The starting design is a nanobody, a single antibody domain that meets its target mainly through three loops, CDR1, CDR2 and CDR3. Its target is sulfiredoxin from the willistoni subgroup, an enzyme that repairs over-oxidized peroxiredoxins. The modelling finds no dependable way to seat this starting design on the target, so no starting contacts can be described. Every structure and every outcome here is computed; nothing has been measured at the bench. Residues are numbered sequentially along each chain, and each swap is made on the best design so far, called the reference.

Target, sulfiredoxin: MDTVHSAGIAEIHNVPMSVIKRPIPSILDEKKVLSLIETIKQEETEDEVPPIDLLWITGSSGGNYFFSFGGCHRFEAYKRLNRETIKAKLVRSTLGDLYHYMGSSAPKHLE

Starting nanobody: QVQLVESGGGLVQAGGSLRLSCAASGITVSTYNMGWYRQAPGKERELVAGIFGKDGIPYYADSVKGRFTISRDNAKNTVYLQMNSLKPEDTAVYYCAAGPRLSTRYTYWGQGTQVTVSS

Co-folded model of the target and the binder:
Amino acid sequence: MDTVHSAGIAEIHNVPMSVIKRPIPSILDEKKVLSLIETIKQEETEDEVPPIDLLWITGSSGGNYFFSFGGCHRFEAYKRLNRETIKAKLVRSTLGDLYHYMGSSAPKHLE
Amino acid sequence: QVQLVESGGGLVQAGGSLRLSCAASGITVSTYNMGWYRQAPGKERELVAGIFGKDGIPYYADSVKGRFTISRDNAKNTVYLQMNSLKPEDTAVYYCAAGPRLSTRYTYWGQGTQVTVSS
Repeated sequence: MDTVHSAGIAEIHNVPMSVIKRPIPSILDEKKVLSLIETIKQEETEDEVPPIDLLWITGSSGGNYFFSFGGCHRFEAYKRLNRETIKAKLVRSTLGDLYHYMGSSAPKHLE
Repeated sequence: QVQLVESGGGLVQAGGSLRLSCAASGITVSTYNMGWYRQAPGKERELVAGIFGKDGIPYYADSVKGRFTISRDNAKNTVYLQMNSLKPEDTAVYYCAAGPRLSTRYTYWGQGTQVTVSS
């Protein structure tokens, strides 16, 4: 559930998959990926696929960075279908938030 | 009927600058996801930059961050790509693209404008 009552209320956007960073390797269940592919291919059921969450970080010079840690099966399904964008919920985040996911591997600076 | 018309391409020396324009009709640029893509000979089309949401959130491919700036002028219904510090590898046909905010596809594409960067 997003933070619907805060000034940073997340919005749903179609984000180009090429700008999304997934720095932690995914553990994929092939049956789940194939099932999602079939759901996404059928127009009447595609809307049932929830948006993935993206951590949205604005850098020191105003750059925008998008990190995905959850939704690995959805991401993989869209990737295999060669979709240009993926429906995502942008959650305003900080470098500290990245540290919780990546530990010392997190970037120390984004511009 | 929807049209996206690119302009501003041309020949420029490495290190130079160009500003591309995408004039839109039949859609409102502030309510669509707008993007610039490019395709060099023998390569697949790739994202360069885009702008989405009513606040105009820009995003960029890693290869152009810090050199290119996307912007939009809602009054002129036009999206711009300012390209600075151009390199020969930026040589490509640049396309303007538009898609509804909630679509996983860009529905409308312009004809493209050639950018050639000589070394």

Trial 1 makes one swap in CDR3, Pro100→Ser. It is predicted to bind far more tightly than the starting design and becomes the reference. With no trustworthy starting pose, there are no old contacts to compare. In the new model, Ser100 only grazes target Asn14. Serine is small and polar where proline is rigid, which may suit this loop better, but so slight a contact does not explain so large a gain.

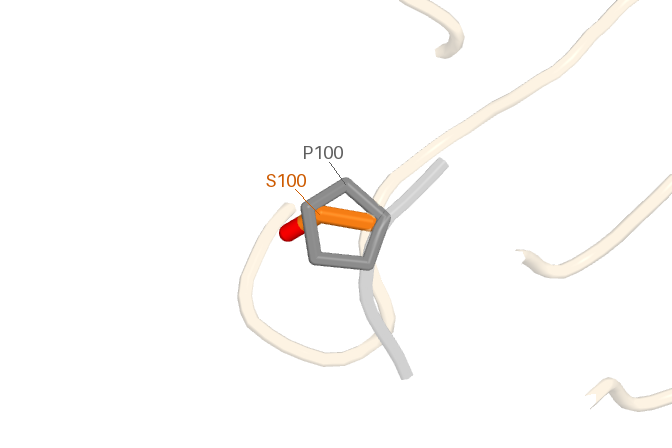
Close-up of Pro100→Ser, with the old side chain in gray, the new one in orange and the target in blue; no target residue is close enough to be drawn. Only one of the repeated predictions is pictured each time, with dashes for its possible hydrogen bonds; the discussion ignores those that don't recur across predictions.

Trial 2 tests the neighboring CDR3 position with Gly99→His. The swap is predicted to be neutral, and the reference stays. Gly99 has no steady partner on the target, whereas His99 rests against target Glu84 and Thr85. Elsewhere, the binder's Asn33 gains a hydrogen bond to the backbone of target Asn14, but its Leu47 loses contact with target Pro16 and the backbone of its Thr104 loses a hydrogen bond to target Thr85. Gains and losses probably offset each other.

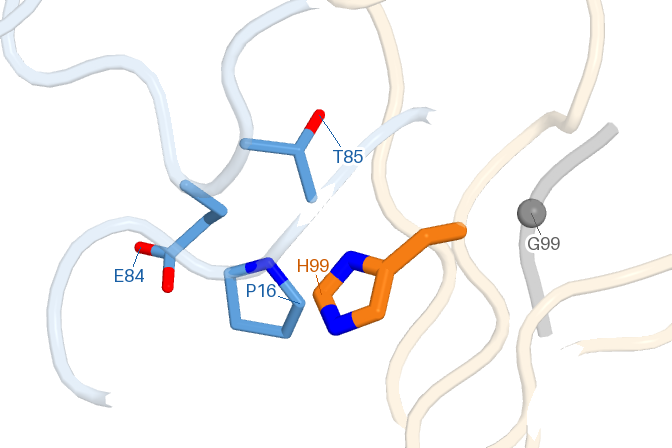
Close-up of Gly99→His, with target residues Pro16, Glu84 and Thr85.

Trial 3 combines Phe52→Leu in CDR2 with Ser100→Ala, Ser103→Thr and Arg105→Leu in CDR3. The set comes out far behind in the prediction, so the reference stands. The listed contacts hardly change: residue 52 still touches target His13 and Val15, residue 103 keeps its backbone hydrogen bond to Asn14, and residue 105 still lies against Arg83. The binder's Tyr37 even gains a hydrogen bond to target Glu84. The contacts do not explain the drop, and the four swaps cannot be separated.

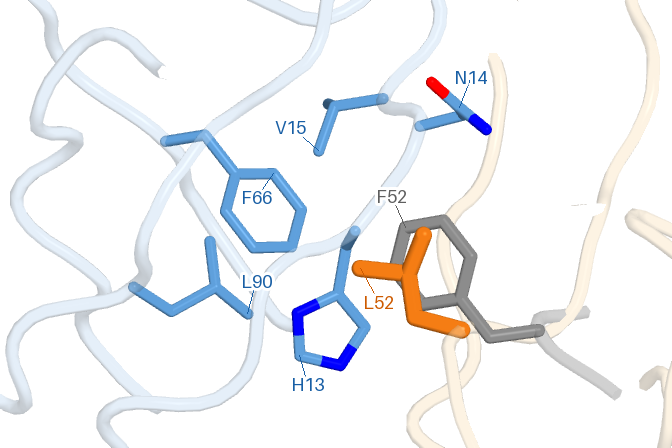
Close-up of Phe52→Leu, with target residues His13, Asn14, Val15, Phe66 and Leu90.

Trial 4 pairs two CDR2 swaps, Phe52→Met and Pro58→Tyr. The pair is predicted to bind more weakly, and the reference is kept. Met52 holds on to target His13 and Val15 and adds Phe66. Tyr58 keeps the backbone hydrogen bond to target Asn64, and its side chain adds one to the backbone of Gly62. Against that, the binder's Asp55 loses its hydrogen bond to His13, and its Lys65 loses target Tyr65. Those lost polar contacts may contribute, though neither swap can be blamed alone.

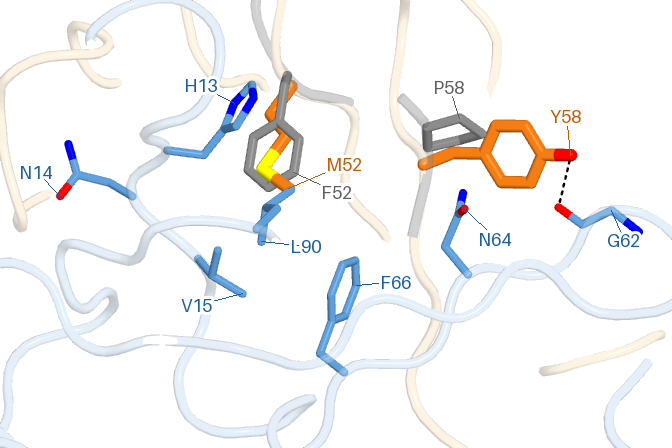
Close-up of Phe52→Met and Pro58→Tyr, with target residues His13, Asn14, Val15, Gly62, Asn64, Phe66 and Leu90.

Trial 5 is a single CDR2 swap, Ile57→Glu. It is strongly disfavored by the calculation, and the reference does not move. Ile57 sits against target Trp56 and Asn64. Glu57 still touches Trp56 and forms a hydrogen bond to Asn64, while the binder's Phe52 gains target Phe66 and Leu90. Even so, the prediction falls sharply, probably because a negative charge is a poor replacement for a greasy side chain beside tryptophan.

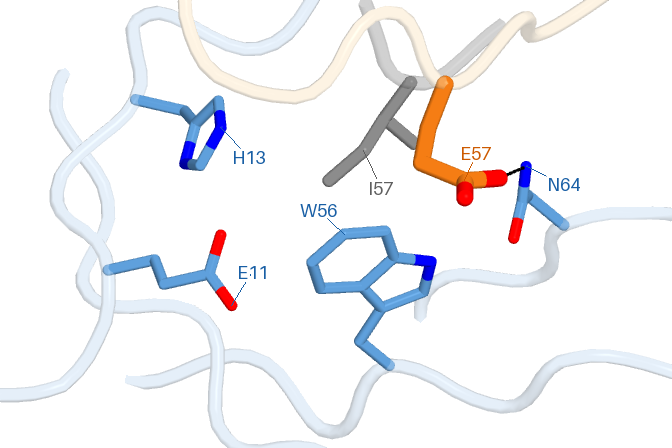
Close-up of Ile57→Glu, with target residues Glu11, His13, Trp56 and Asn64.

Trial 6 turns to CDR3 with Thr104→Asn. The swap is predicted to be highly deleterious, and the reference remains. Thr104 is well anchored: it lies against target Tyr78, hydrogen-bonds to Arg83, and uses its own backbone to hydrogen-bond to Thr85. Asn104 keeps only glancing contact with target Glu46, Tyr78, Arg83, Glu84 and Thr85. The likely reason is that asparagine, bulkier and lacking threonine's methyl group, does not fit the same spot.

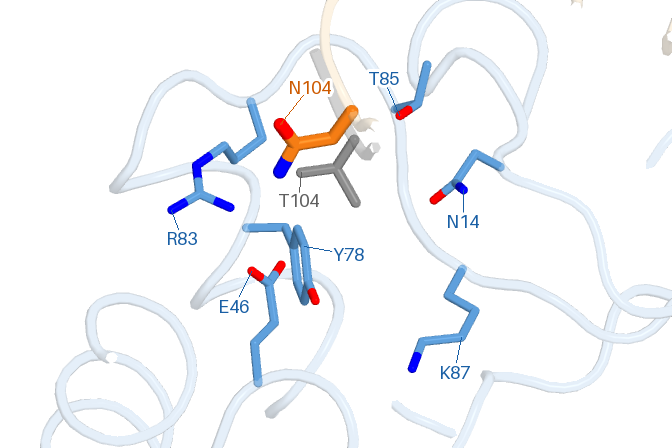
Close-up of Thr104→Asn, with target residues Asn14, Glu46, Tyr78, Arg83, Thr85 and Lys87.

Trial 7 changes CDR1 with Asn33→Asp. It is predicted to boost binding and becomes the new reference. Asn33 merely brushes target Asn14, while Asp33 contacts and hydrogen-bonds to both His13 and Asn14, including the backbone of Asn14. The binder's Phe52 also reaches target Phe66 and Leu90. Some contacts go, among them the binder's Arg105 against target Arg83. The added negative charge plausibly suits a site beside histidine.

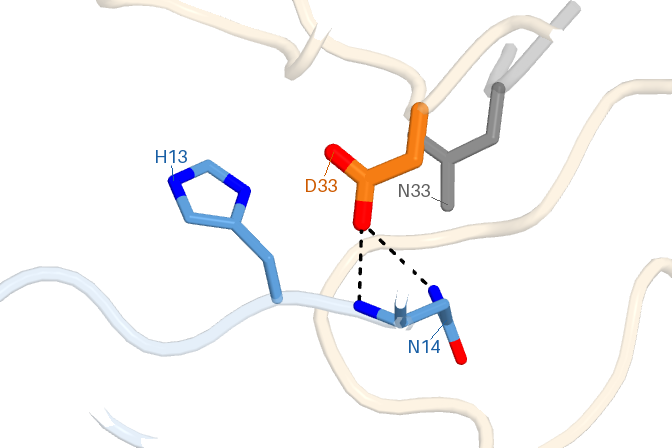
Close-up of Asn33→Asp, with target residues His13 and Asn14.

Trial 8 returns to CDR2 with Phe52→Tyr. This swap comes out far behind in the prediction, and the reference holds. Phe52 nestles among target His13, Val15, Phe66 and Leu90. Tyr52 instead touches Asn14, Val15, Pro16 and Thr85, and the binder's Asp33 loses its contacts with His13 and its hydrogen bond to the backbone of Asn14. The added hydroxyl is probably unwelcome in a largely apolar setting.

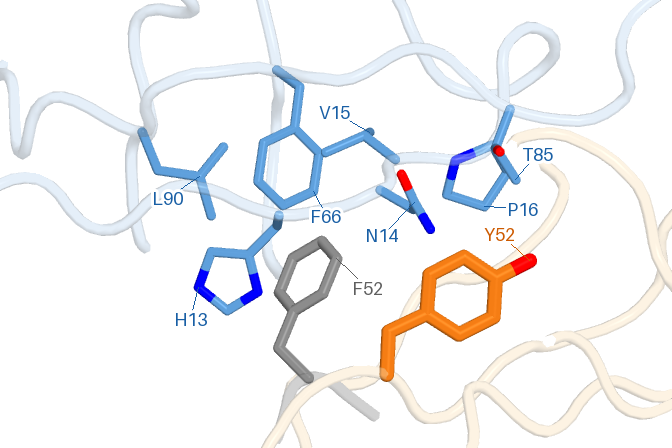
Close-up of Phe52→Tyr, with target residues His13, Asn14, Val15, Pro16, Phe66, Thr85 and Leu90.

Trial 9 makes four swaps: Asp33→Glu in CDR1, Ile57→Trp in CDR2, and Arg101→Thr and Arg105→Ile in CDR3. Together they are predicted to bind far more weakly, leaving the reference in place. The variant has no reliably modelled pose, so its new contacts are unknown. In the reference, Asp33 holds target His13 and Asn14, Ile57 lies against Trp56 and Asn64, Arg101 forms a salt bridge with Glu11, and Arg105 forms one with Glu46. Losing two positive charges that face acidic residues may hurt, but the swaps cannot be told apart.

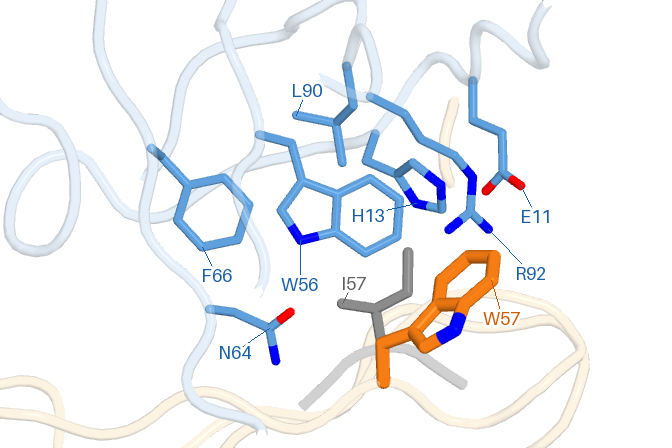
Close-up of Ile57→Trp, with target residues Glu11, His13, Trp56, Asn64, Phe66, Leu90 and Arg92.

Trial 10 replaces an aromatic residue in CDR2: Tyr59→Lys. It is predicted to diminish binding greatly, and the reference is unchanged. Tyr59 rests on target Pro16, Val19 and Phe66. The variant cannot be placed with confidence, so what Lys59 would touch is unknown. A charged, flexible chain is likely a poor stand-in for an aromatic ring on this apolar patch.

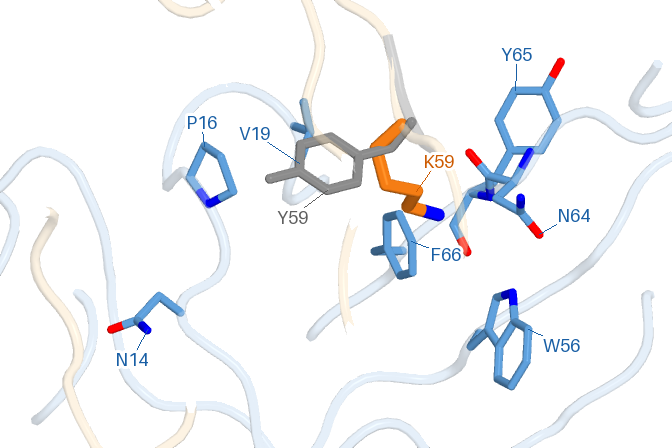
Close-up of Tyr59→Lys, the variant laid onto the earlier design's pose, with target residues Asn14, Pro16, Val19, Trp56, Asn64, Tyr65 and Phe66.

Trial 11 swaps a charge for a large aromatic in CDR3, Arg101→Trp. The calculation sees almost no difference, and the reference stays. Arg101 pairs with target Glu11 and touches His13; Trp101 leans on Ile9 instead. Around it, the binder's Thr104 gives up target Glu46, Tyr78 and a backbone hydrogen bond to Thr85 but gains Ile86, while its Arg105 gains hydrogen bonds to the backbones of Ile40 and Lys41. An apolar contact seems to make up for the lost charge pair.

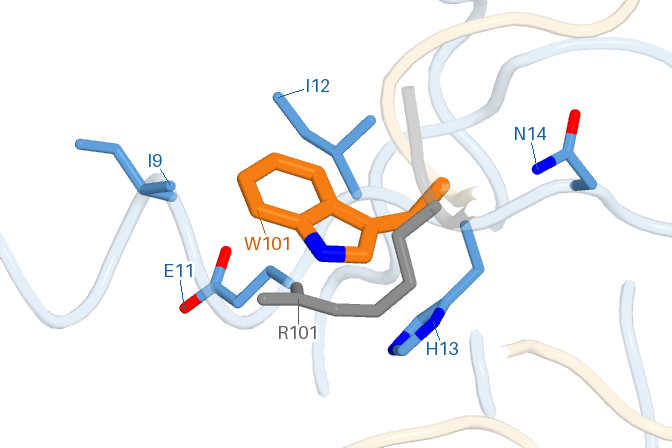
Close-up of Arg101→Trp, with target residues Ile9, Glu11, Ile12, His13 and Asn14.

Trial 12 is Pro58→Ile in CDR2. The swap is predicted to be severely deleterious, so the reference persists. Residue 58 keeps its backbone hydrogen bond to target Asn64 in both versions. Elsewhere, the binder's Asp62 loses its salt bridge with target Lys21 and its Thr104 loses contacts with Asn14 and Glu46, while its Phe52 gains Pro16 and its Arg105 gains Glu43. The lost charge pair may matter, but the contacts do not account for the full size of the drop.

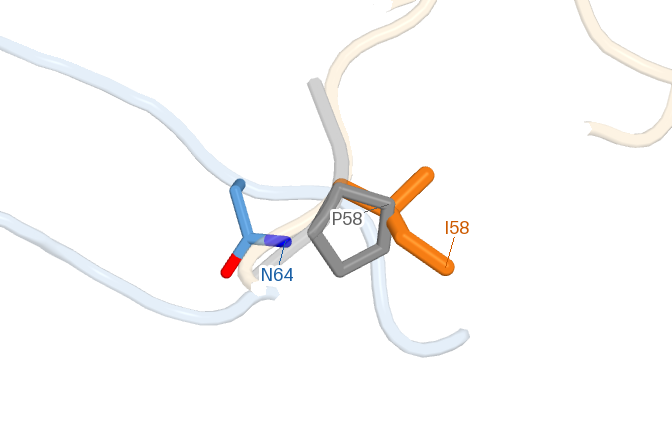
Close-up of Pro58→Ile, with target residue Asn64.

Trial 13 joins Lys54→Gly in CDR2 to Gly99→His in CDR3. The pair is predicted to bind more tightly and becomes the reference. Lys54 only skims target Glu11, and Gly54 touches nothing steadily. Gly99 grazes Asn14, whereas His99 lies against Asn14 and Thr85. The binder's Arg101 gains a hydrogen bond to target His13, though its Ser103 and Thr104 each lose a backbone hydrogen bond to Asn14. The larger side chain at 99 may help by filling space, but the two swaps are not tested apart on this reference.

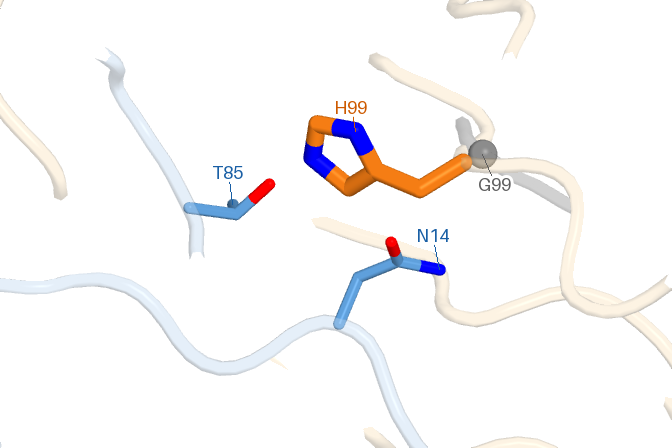
Close-up of Gly99→His, with target residues Asn14 and Thr85.

Trial 14 brings Asp33→Asn in CDR1 together with Leu102→Pro, Ser103→Phe and Tyr106→Asn in CDR3. The set is strongly disfavored by the calculation, and the reference stands. Asn33 keeps a hydrogen bond to the backbone of target Asn14 but loses His13. Pro102 and Phe103 make only passing contacts, and Asn106 loses Tyr106's light touch on Glu43. The binder's His99 and Arg101 also lose partners. Removing the charge at 33 may contribute, but no single swap can be held responsible.

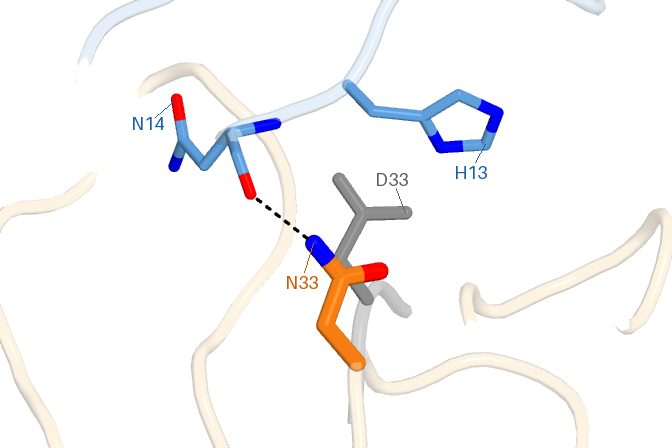
Close-up of Asp33→Asn, with target residues His13 and Asn14.

Trial 15 makes two CDR2 swaps, Phe52→Trp and Tyr59→Asp. The double change is predicted to bind far more weakly, and the reference is retained. Phe52 sits among target His13, Val15, Phe66 and Leu90, and Tyr59 covers Pro16, Val19 and Phe66. No trustworthy pose emerges for the variant, so its contacts are unknown. A negative charge in place of an aromatic ring is a likely problem, though the part played by Trp52 cannot be isolated.

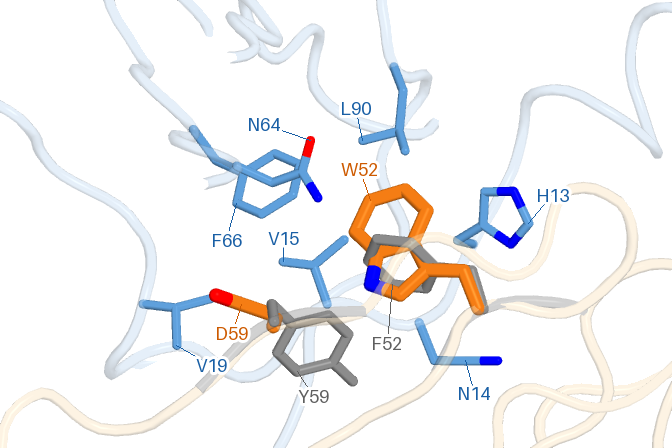
Close-up of Phe52→Trp and Tyr59→Asp, the variant laid onto the earlier design's pose, with target residues His13, Asn14, Val15, Val19, Asn64, Phe66 and Leu90.

Trial 16 combines Pro58→Tyr in CDR2 with Tyr106→Asn in CDR3. It comes out behind in the prediction, and the reference survives. Tyr58 preserves the backbone hydrogen bond to target Asn64, while Asn106 loses the light contact with Glu43. The whole binder shifts, and its Asp33 loses much of its hold on target His13 and Asn14. That loss may explain the result, but which swap causes the shift is unclear.

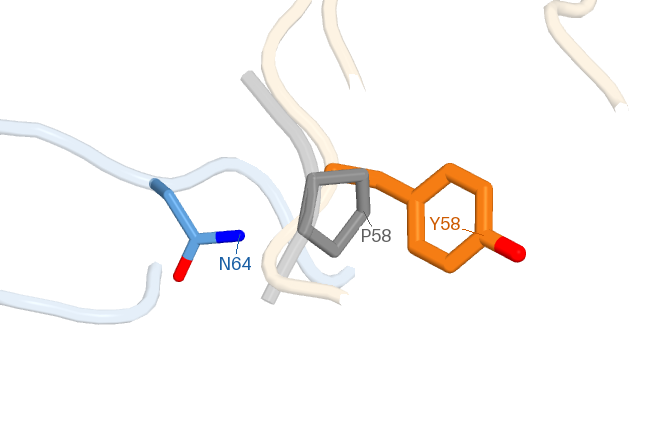
Close-up of Pro58→Tyr, with target residue Asn64.

Trial 17 makes four swaps: Phe52→Leu and Gly53→Lys in CDR2, and Leu102→Met and Arg105→Lys in CDR3. Together they are predicted to be beneficial, and the result becomes the reference. Leu52 keeps target His13 and Leu90 but gives up Val15 and Phe66. Lys53 now lies along Glu11 and hydrogen-bonds to the backbone of Ile12, where Gly53 only grazes His13. Met102 changes little. Lys105 trades Arg105's salt bridge with Glu46 for contact with Arg83, while the binder's Ser103 and Thr104 pick up hydrogen bonds to Glu46. Lys53's positive charge beside Glu11 may help, but the credit belongs to the set.

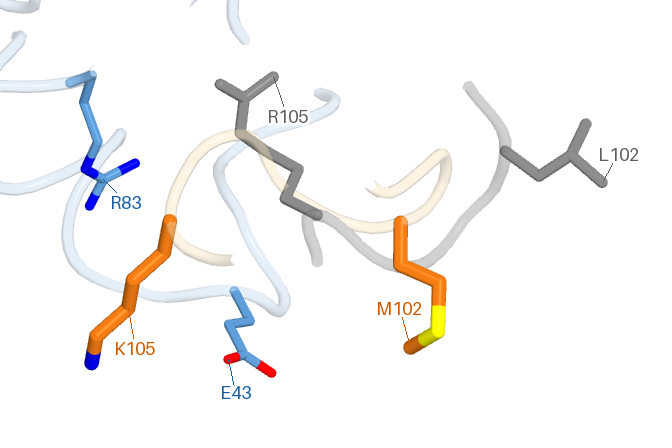
Close-up of Arg105→Lys and Leu102→Met, the old binder laid onto the new pose, with target residues Glu43 and Arg83.

The design from trial 17 is the overall best, predicted to bind far more tightly than the starting nanobody, and its pose is modelled with confidence.

Final nanobody: QVQLVESGGGLVQAGGSLRLSCAASGITVSTYDMGWYRQAPGKERELVAGILKGDGIPYYADSVKGRFTISRDNAKNTVYLQMNSLKPEDTAVYYCAAHSRMSTKYTYWGQGTQVTVSS

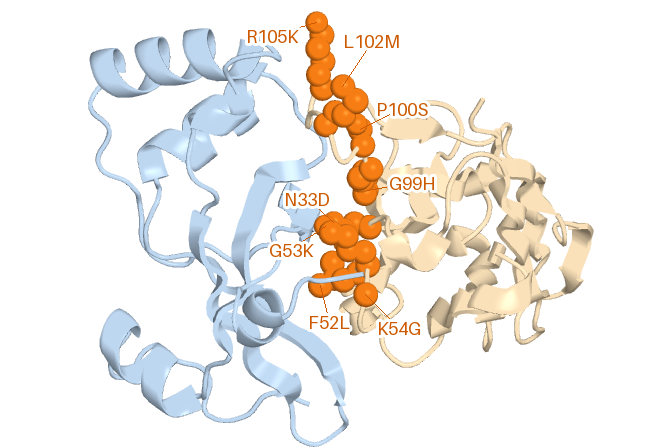
The whole final complex, with the target in pale blue, the binder in pale orange and the side chains that differ from the start as orange spheres.

What this target wants, as far as the predictions go, is an apolar CDR2 flanked by well-placed polar and charged groups. At 59 they favor tyrosine, set on target Pro16, Val19 and Phe66; lysine fares far worse, as does aspartate in a pair. At 57 they favor isoleucine against Trp56 and disfavor glutamate; tryptophan appears only in a losing set. Position 52 wants an apolar side chain: tyrosine is costly, and leucine loses in one set but wins in another, so its own value is open. Proline is best kept at 58, since isoleucine fails alone and tyrosine falls behind in two pairs.

In CDR1, aspartate at 33 is favored for holding target His13 and Asn14. In CDR3, serine at 100 brings a large predicted gain over proline, and threonine at 104 should stay, given its contacts with Glu46, Tyr78, Arg83 and Thr85. Histidine at 99 is neutral in one setting and part of a winning pair in another. Position 101 tolerates arginine or tryptophan. A positive charge seems sensible at 105, near Glu43 and Glu46, because leucine and isoleucine occur there only in losing sets; lysine at 53, beside Glu11, rests on one winning set. Tyrosine at 106 contacts Glu43, and both sets that replace it with asparagine lose. Framework residues Arg45 and Asp62 also form salt bridges with target Glu84 and Lys21, and are worth preserving. Above all, the predictions advise against placing charge on the apolar patch under CDR2.